The target is a bacterial GIY-YIG nuclease family protein, or possibly one domain of it.

Target sequence: MTSGIYQLLIYLPYKVDIEIGKLGRFQFKSGYYVYTGSAMNGLESRITRHKRKQKRLHWHIDYLLEYAEIIDAVTYPTKDRLECAFNNRILLMQNCQIPVKYFGSSDCNCITHLLYFEEKPNIAP

Starting minibinder: NKIIEELEKVLSKSWVEAIKKVVGEEKLEEMGRLAKRFLEDPEFLFKIAHFKVEFMENANDPEEQRRLFEEFMKWLKKKAAQ

This is the structural model for those sequences.
């Protein structure tokens, strides 16, 4: 069981309006999204759960994944609290846009942990 | 210019050019010189990511963009002195 940080590369094929839990209702553009999260009870288990289509909606990302597909996942095994740092590296990338503030960032001061790109970003380490 | 090239690898070429247009090459080089040892530092990444968001939200207000840059530089100078 390995803890650490993960990043999901997600593709949304059509523009769609989604109610994201209690955060609100937002329009999501078609294209690519990068979601940064952490898993304290196993990176592989968490990513496997995100890939399942039938699951109880819990995290903000669960609502987006009802419409979108995970097309890649990158992991960084670590016990350090680096979720925000890894997210901020993505935020600094060229052509990065913020679709929804406060998405998946309730435990930190990051603006959001979901970032949008019109063209497929390279998130390899 | 090596300093600016190192910034571009972390911040992107387009954003670095946007900063340069607002504050000039001399101030951009000062930022790069102070920042170069912090490019993987989590606190630096947090502060510069917030600076980017505020900078881009003020795309039509160069005076506010200059103010935001100077605010970030004040923080960066304090960090570099520690």
């Amino acid at each position: 069981m390995t803890s650490g940080i993960y990043q999901l590369l997600i593709y949304l094929p059509y523009k769609v309006d989604i109610e994201i839990g209690k955060l609100g209702r937002f329009q999501f553009k078609s294209g690519y999204y990068v979601y940064t999260g952490s898993a304290m009870n196993g990176l592989e288990s968490r990513i496997t759960r995100h890939k399942r289509k039938q699951k109880r909606l819990h995290w903000h990302i669960d609502y987006l994944l009802e419409y979108a597909e995970i097309i890649d996942a990158v992991t960084y095994p670590t016990k350090d609290r680096l979720e925000c740092a890894f997210n901020n590296r993505i935020l600094l990338m060229q052509n990065c846009q913020i679709p929804v503030k406060y998405f998946g960032s309730s435990d930190c001061n990051c603006i959001t942990h979901l970032l949008y790109f019109e063209e497929k970003p390279n998130i390899a380490p | 210019n090596k300093i600016i090239e190192e910034l571009e690898k972390v911040l992107s070429k387009s954003w670095v050019e946007a900063i340069k247009k607002v504050v000039g090459e001399e101030k951009l080089e000062e930022m790069g010189r102070l920042a170069k040892r912090f490019l993987e530092d989590p606190e630096f990444l947090f502060k510069i990511a917030h600076f980017k968001v505020e900078f881009m939200e003020n795309a039509n207000d160069p005076e506010e963009q200059r103010r935001l840059f100077e605010e970030f530089m004040k923080w960066l100078k304090k960090k570099a002195a520690q």

Every structure and binding effect described here comes from computation, and none has been measured.

## Round 1: positions 46 and 52

The binder takes arginine in place of Phe46 and glutamine in place of Lys52. Phe46 rests against the target's Asn109, while Lys52 lies on target Leu92 and hydrogen-bonds to the backbone of Leu91, Leu92 and Met93. This variant shows a large predicted loss in affinity. No reliable bound structure emerges, and neither edit can be singled out. The starting design remains the baseline.

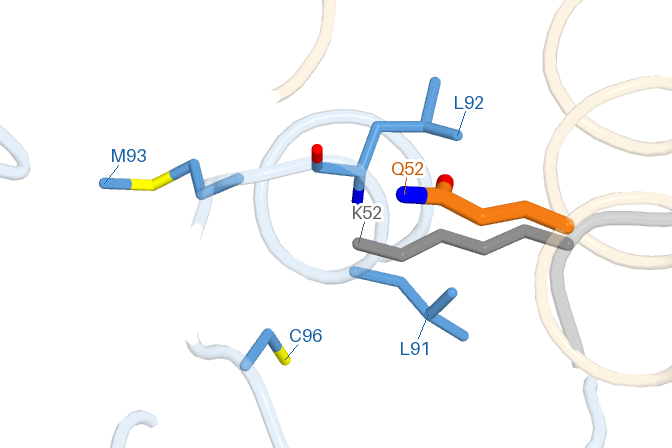
Glutamine in place of Lys52, overlaid on the earlier pose near target Leu91, Leu92 and Met93, with the old side chain gray, the new one orange and the target blue. In every panel, a dashed line is a polar contact in that particular model; the text counts only contacts that most of the models share.

## Round 2: position 45

Arginine goes in place of binder Leu45, which leans on the target's Arg89. With this edit, the modelled complex seems far more loosely bound. Its arrangement is uncertain, but a positive charge beside a target arginine may well be repelled.

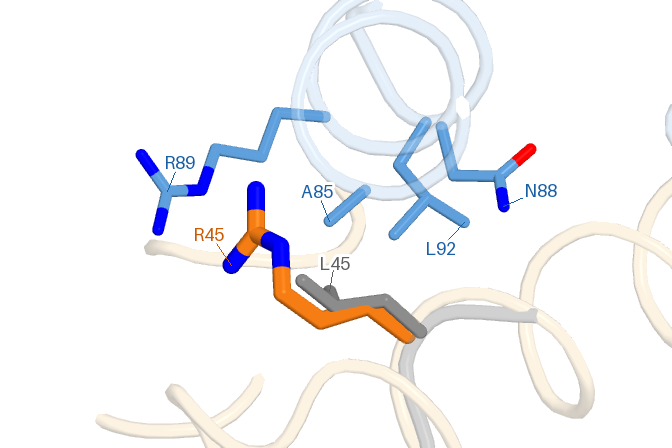
Arginine in place of Leu45, overlaid on the earlier pose near target Ala85 and Arg89.

## Round 3: position 57

The edit is arginine in place of binder Glu57, which forms a salt bridge with the target's Lys101. The prediction is a probable impairment, and a large one. The binder finds no dependable placement, plausibly because reversing the charge turns attraction into repulsion.

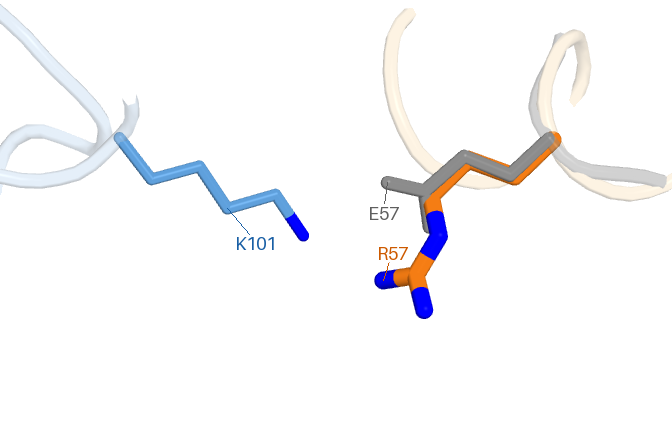
Arginine in place of Glu57, overlaid on the earlier pose near target Lys101.

## Round 4: position 44

Tryptophan goes in place of binder Phe44, which has no lasting contact with the target. The variant shows a computed gain in affinity and becomes the baseline. Trp44 also stays clear of the target. Elsewhere, binder Lys52 settles against target Leu91, and binder Ser14 leaves target Gln94. These shifts do not clearly explain the gain; the larger ring may act through the binder's own packing.

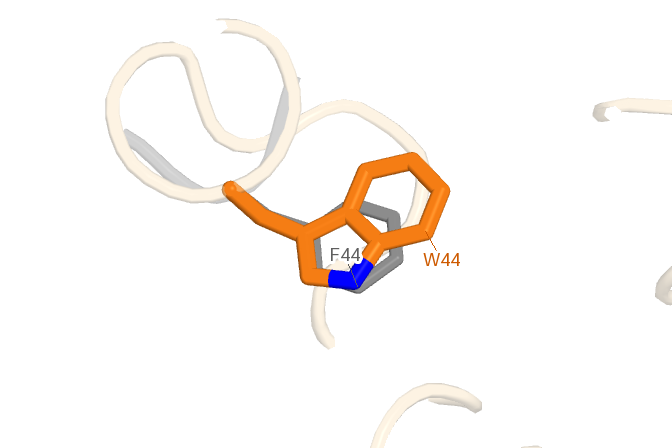
Tryptophan in place of Phe44, with no target residue near enough to draw.

## Round 5: positions 12 and 15

The binder takes alanine in place of Ser12, a loop residue touching the target's Gln94, and phenylalanine in place of Trp15, which grazes target Leu92. With both edits, the modelled complex seems more tightly bound, and the pair joins the baseline.

Each new residue keeps the old contact. Binder Ser14 now hydrogen-bonds to Gln94 through both backbone and side chain, while binder Lys52 gives up its packing on target Leu91 and its bond to the Leu92 backbone. A better-seated loop may account for the gain, though neither edit can be credited alone.

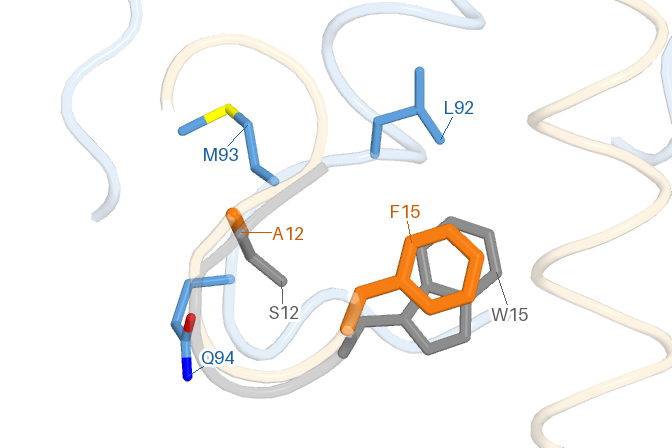
Alanine in place of Ser12 and phenylalanine in place of Trp15, with target Leu92, Met93 and Gln94.

## Round 6: positions 12 and 50

Serine goes in place of binder Ala12, which touches target Gln94, and leucine in place of binder His50, which lies against target Ile111 and hydrogen-bonds to the Asn109 backbone. The computed verdict is a probable impairment.

Ser12 keeps its contact, and binder Glu40 gains a salt bridge to target Arg89. Leu50, however, only brushes Ile111, and its side chain cannot hydrogen-bond. That lost bond is a plausible cause, but the serine may contribute.

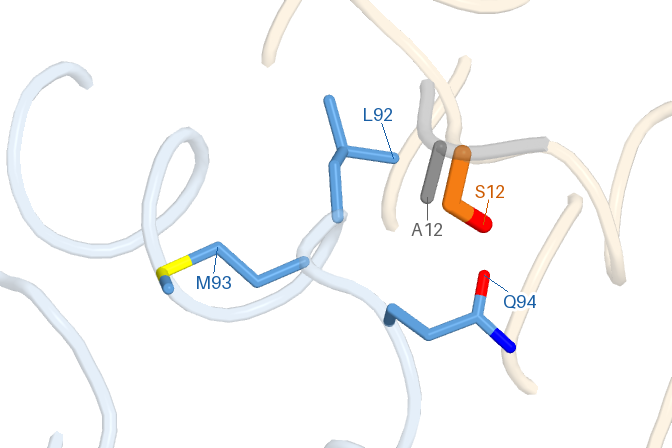
Serine in place of Ala12, with target Leu92, Met93 and Gln94.

## Round 7: position 52

Isoleucine goes in place of binder Lys52, which now lies on target Leu92 and bonds to the backbone of Leu91 and Met93. The variant shows a large predicted loss in affinity.

Ile52 hardly reaches Leu92, and new contacts to that residue from binder Ala12 and Phe15 do not compensate. Lysine probably suits this spot because its hydrocarbon stem covers the leucine while its amine reaches backbone carbonyls at the end of a target helix.

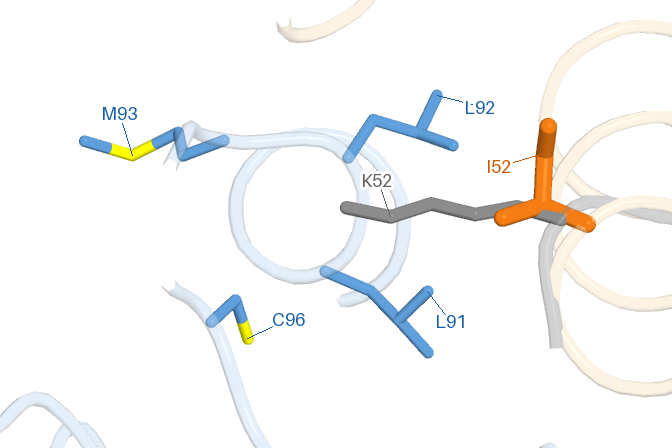
Isoleucine in place of Lys52, with target Leu91, Leu92 and Met93.

## Round 8: position 52

Next comes arginine in place of binder Lys52, with its same contacts to target Leu91, Leu92 and Met93. With arginine, the modelled complex seems more loosely bound, though less so than with isoleucine.

Arg52 still covers Leu92 but bonds to the backbone of target Cys96 instead, and binder Ala12 gains a backbone bond to Leu92. Positive charge alone appears insufficient: lysine's compact tip probably fits the original carbonyls better.

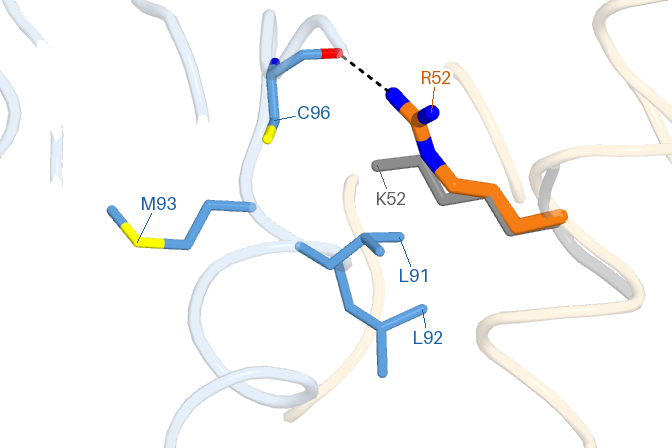
Arginine in place of Lys52, with target Leu91, Leu92, Met93 and Cys96.

## Round 9: positions 12 and 45

The binder takes asparagine in place of Ala12, beside target Gln94, and lysine in place of Leu45, which rests on target Ala85 and Arg89. A large impairment is the probable result in the model. No trustworthy pose results. A positive charge near Arg89 echoes round 2, although the asparagine's share is unknown.

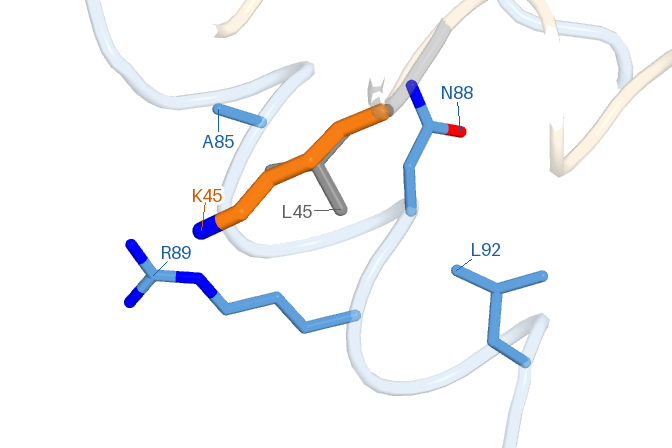
Lysine in place of Leu45, overlaid on the earlier pose near target Ala85 and Arg89.

## Round 10: positions 49 and 50

Phenylalanine goes in place of binder Ala49, which nestles against target Asn88 and Leu91, and leucine in place of binder His50, the partner of target Asn109 and Ile111. The computed loss in affinity is large. The bound structure is unresolved. A ring may not fit where a methyl group sat, and the histidine's hydrogen bond is removed as well.

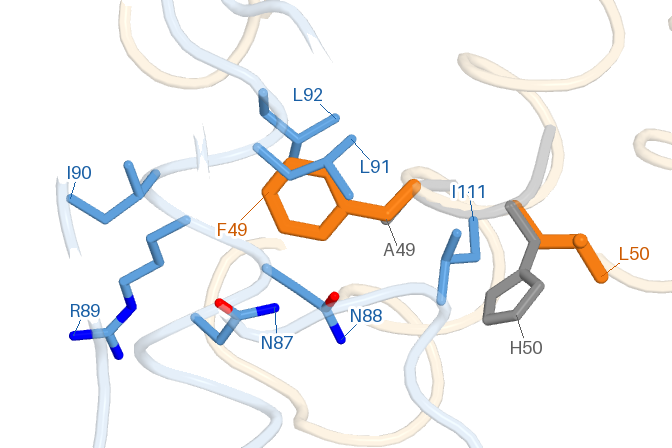
Phenylalanine in place of Ala49 and leucine in place of His50, overlaid on the earlier pose near target Asn88, Leu91 and Ile111.

## Round 11: positions 12 and 46

The binder takes arginine in place of Ala12, next to target Gln94, and histidine in place of Phe46, next to target Asn109. With these edits, the modelled complex seems much more loosely bound.

His46 still meets Asn109, and Arg12 touches target Met93 as well as Gln94. Binder Ser14 stays against Gln94 but loses both hydrogen bonds to it. The long arginine may unsettle the loop, and the more polar ring may also carry a cost.

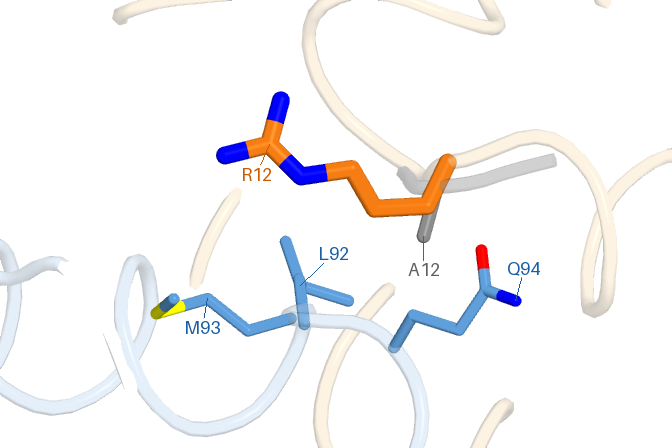
Arginine in place of Ala12, with target Leu92, Met93 and Gln94.

## Round 12: position 11

Arginine goes in place of binder Leu11, which sits against the target's Leu92. The prediction points to a severe impairment.

Arg11 leaves Leu92 and makes a backbone bond to target Gln94, while binder Ala49 picks up contact with Leu92. The binder also loses the links from its Ala12, His50 and Glu57 to target Gln94, Asn109 and Lys101, respectively. Removing one hydrophobic contact appears to shift the whole interface.

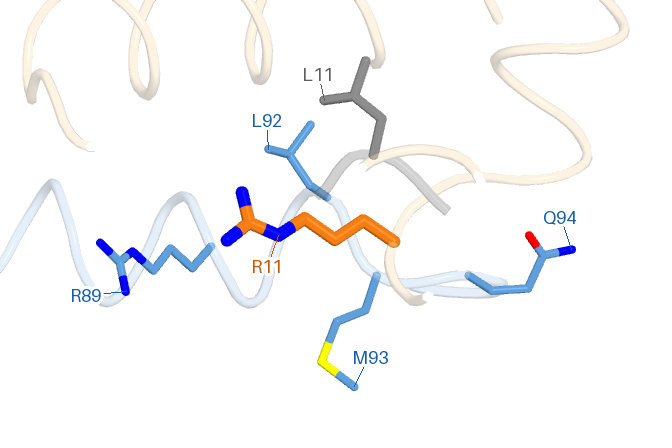
Arginine in place of Leu11, with target Arg89, Leu92 and Gln94.

## Round 13: position 46

The edit is lysine in place of binder Phe46, the neighbor of target Asn109. The variant shows a predicted loss in affinity. Lys46 keeps that contact, so the contacts alone give no explanation; a charged tip may be costly to shield from water here.

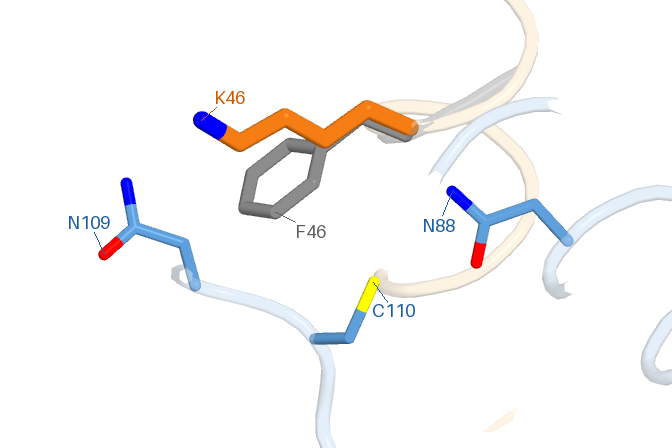
Lysine in place of Phe46, with target Asn88, Asn109 and Cys110.

## Round 14: position 42

Isoleucine goes in place of binder Pro42, which touches the target's Ala85. With isoleucine, the modelled complex seems far more loosely bound. Ile42 still touches Ala85, but binder Leu45 no longer does. Proline's compact, rigid ring may help seat this end of the binder helix.

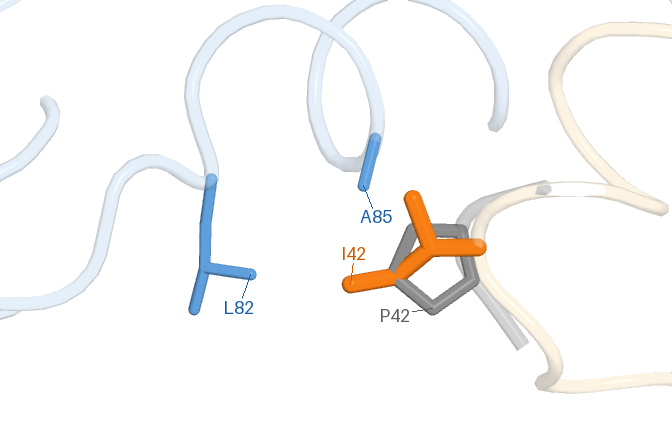
Isoleucine in place of Pro42, with target Leu82 and Ala85.

## Round 15: positions 12 and 49

The binder takes leucine in place of Ala12, by target Gln94, and valine in place of Ala49, by target Asn88 and Leu91. The model indicates a probable impairment of large size. It yields no convincing complex. Both edits add bulk, so crowding at either site could be responsible.

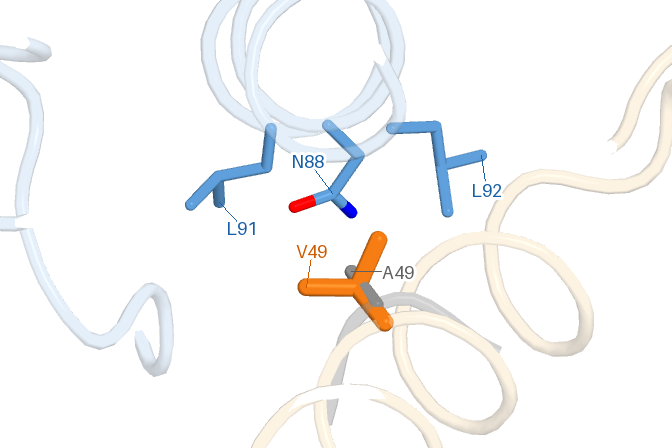
Valine in place of Ala49, overlaid on the earlier pose near target Asn88, Leu91 and Leu92.

## Round 16: position 49

Arginine goes in place of binder Ala49, which lies against target Asn88 and Leu91. The variant shows a steep computed drop in affinity, and no reliable placement is found. This lone edit, alongside the paired phenylalanine and valine edits, suggests there is room for little more than a methyl group.

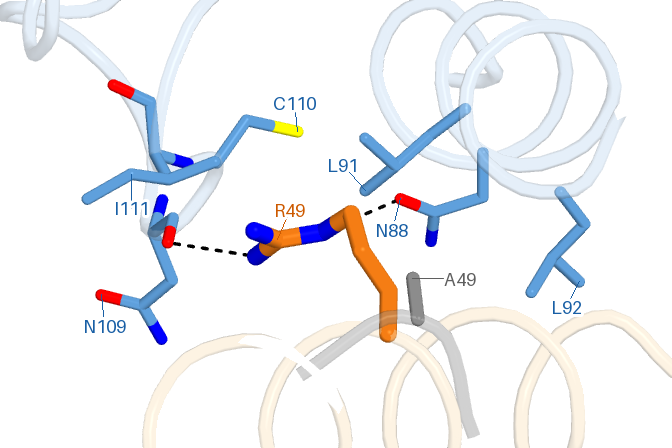
Arginine in place of Ala49, overlaid on the earlier pose near target Asn88, Leu91 and Leu92.

## Round 17: position 13

The edit is arginine in place of binder Lys13, which only skims the target's Gln94. The modelled complex seems about as tightly bound, and the baseline keeps lysine. Arg13 bonds to Gln94 through its backbone, and binder Glu40 pairs with target Arg89. A backbone bond needs no particular side chain, which may be why the swap matters little.

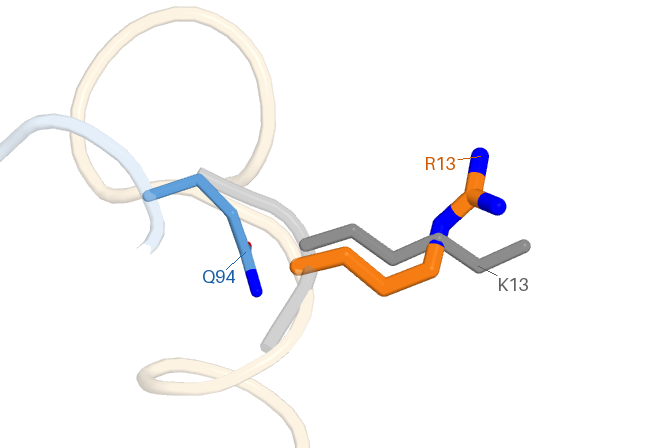
Arginine in place of Lys13, with target Gln94.

## Round 18: position 46

Methionine goes in place of binder Phe46, which contacts target Asn109. The prediction is a probable improvement, and the edit enters the baseline.

Met46 keeps Asn109 and also reaches target Cys84 and Cys110. A flexible, nonpolar chain can probably follow this surface better than a rigid ring, without the charge that lysine brings.

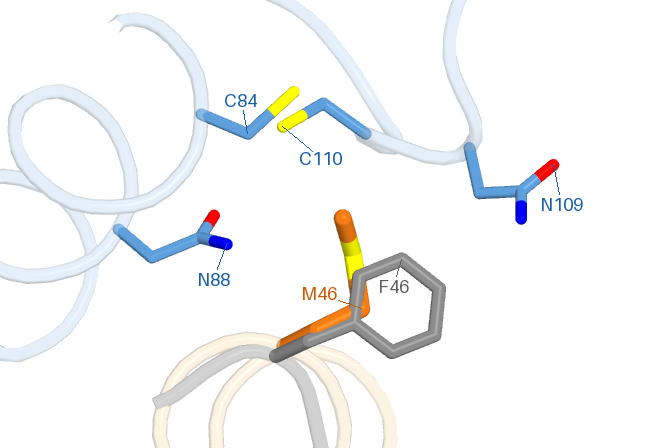
Methionine in place of Phe46, with target Cys84, Asn109 and Cys110.

## Round 19: positions 12 and 57

The binder takes arginine in place of both Ala12, which touches target Gln94, and Glu57, which pairs with target Lys101. The predicted loss in affinity is large, and no dependable structure results. The charge reversal alone was very costly in round 3, so it could be enough here.

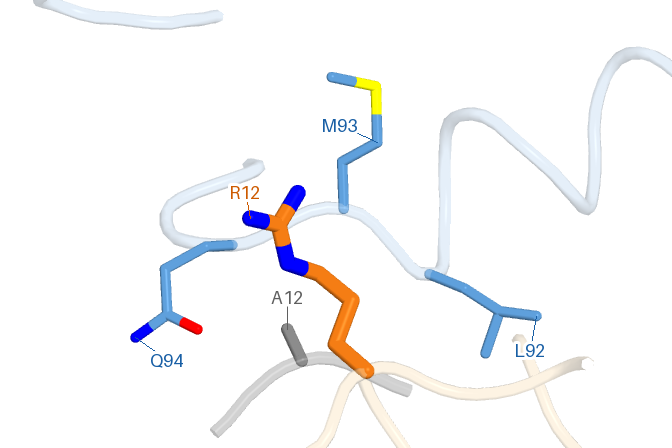
Arginine in place of Ala12, overlaid on the earlier pose near target Leu92, Met93 and Gln94.

## What the target wants

The best design is the baseline from round 18, carrying Ala12, Phe15, Trp44 and Met46. It is predicted to bind far better than the starting design, with a confidently modelled interface.

Final sequence: NKIIEELEKVLAKSFVEAIKKVVGEEKLEEMGRLAKRFLEDPEWLMKIAHFKVEFMENANDPEEQRRLFEEFMKWLKKKAAQ

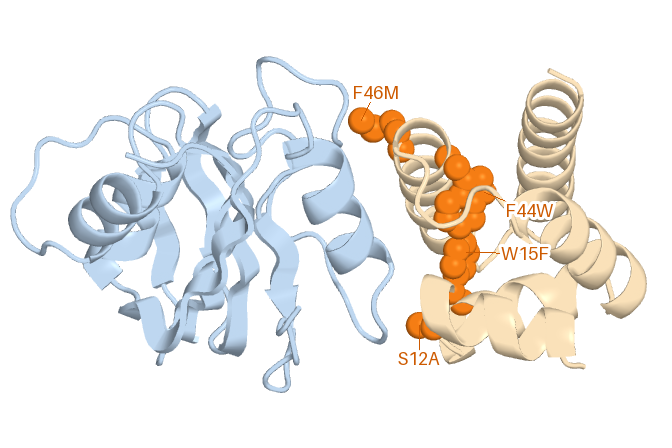
The final complex, with the target pale blue, the binder pale orange and the side chains that differ from the start as orange spheres.

The predictions favor a binder whose fourth helix carries most of the interface. Nonpolar residues supply the packing: Pro42 on target Ala85, Leu45 on target Ala85 and Arg89, a flexible Met46 by target Cys84, Asn109 and Cys110, and a small Ala49 against target Asn88 and Leu91. Binder Leu11 and Ile48 cover target Leu92, and binder Val53 meets target Leu91, Ile98 and Ile111, although positions 48 and 53 were never varied.

The favored polar contacts are specific: binder Lys52 to the target backbone at Leu91 and Met93, an acidic residue at binder position 57 opposite target Lys101, and probably binder His50 to the target's Asn109 backbone. Near target Gln94, the models favor binder Ala12 with Phe15, a pairing in which Ser14 forms hydrogen bonds. Binder Trp44 appears to help indirectly.

The predictions argue against positive charge at binder positions 11, 45, 46, 49 and 57, extra bulk at 49 and perhaps 12, isoleucine at 42, and replacing Lys52, even with arginine.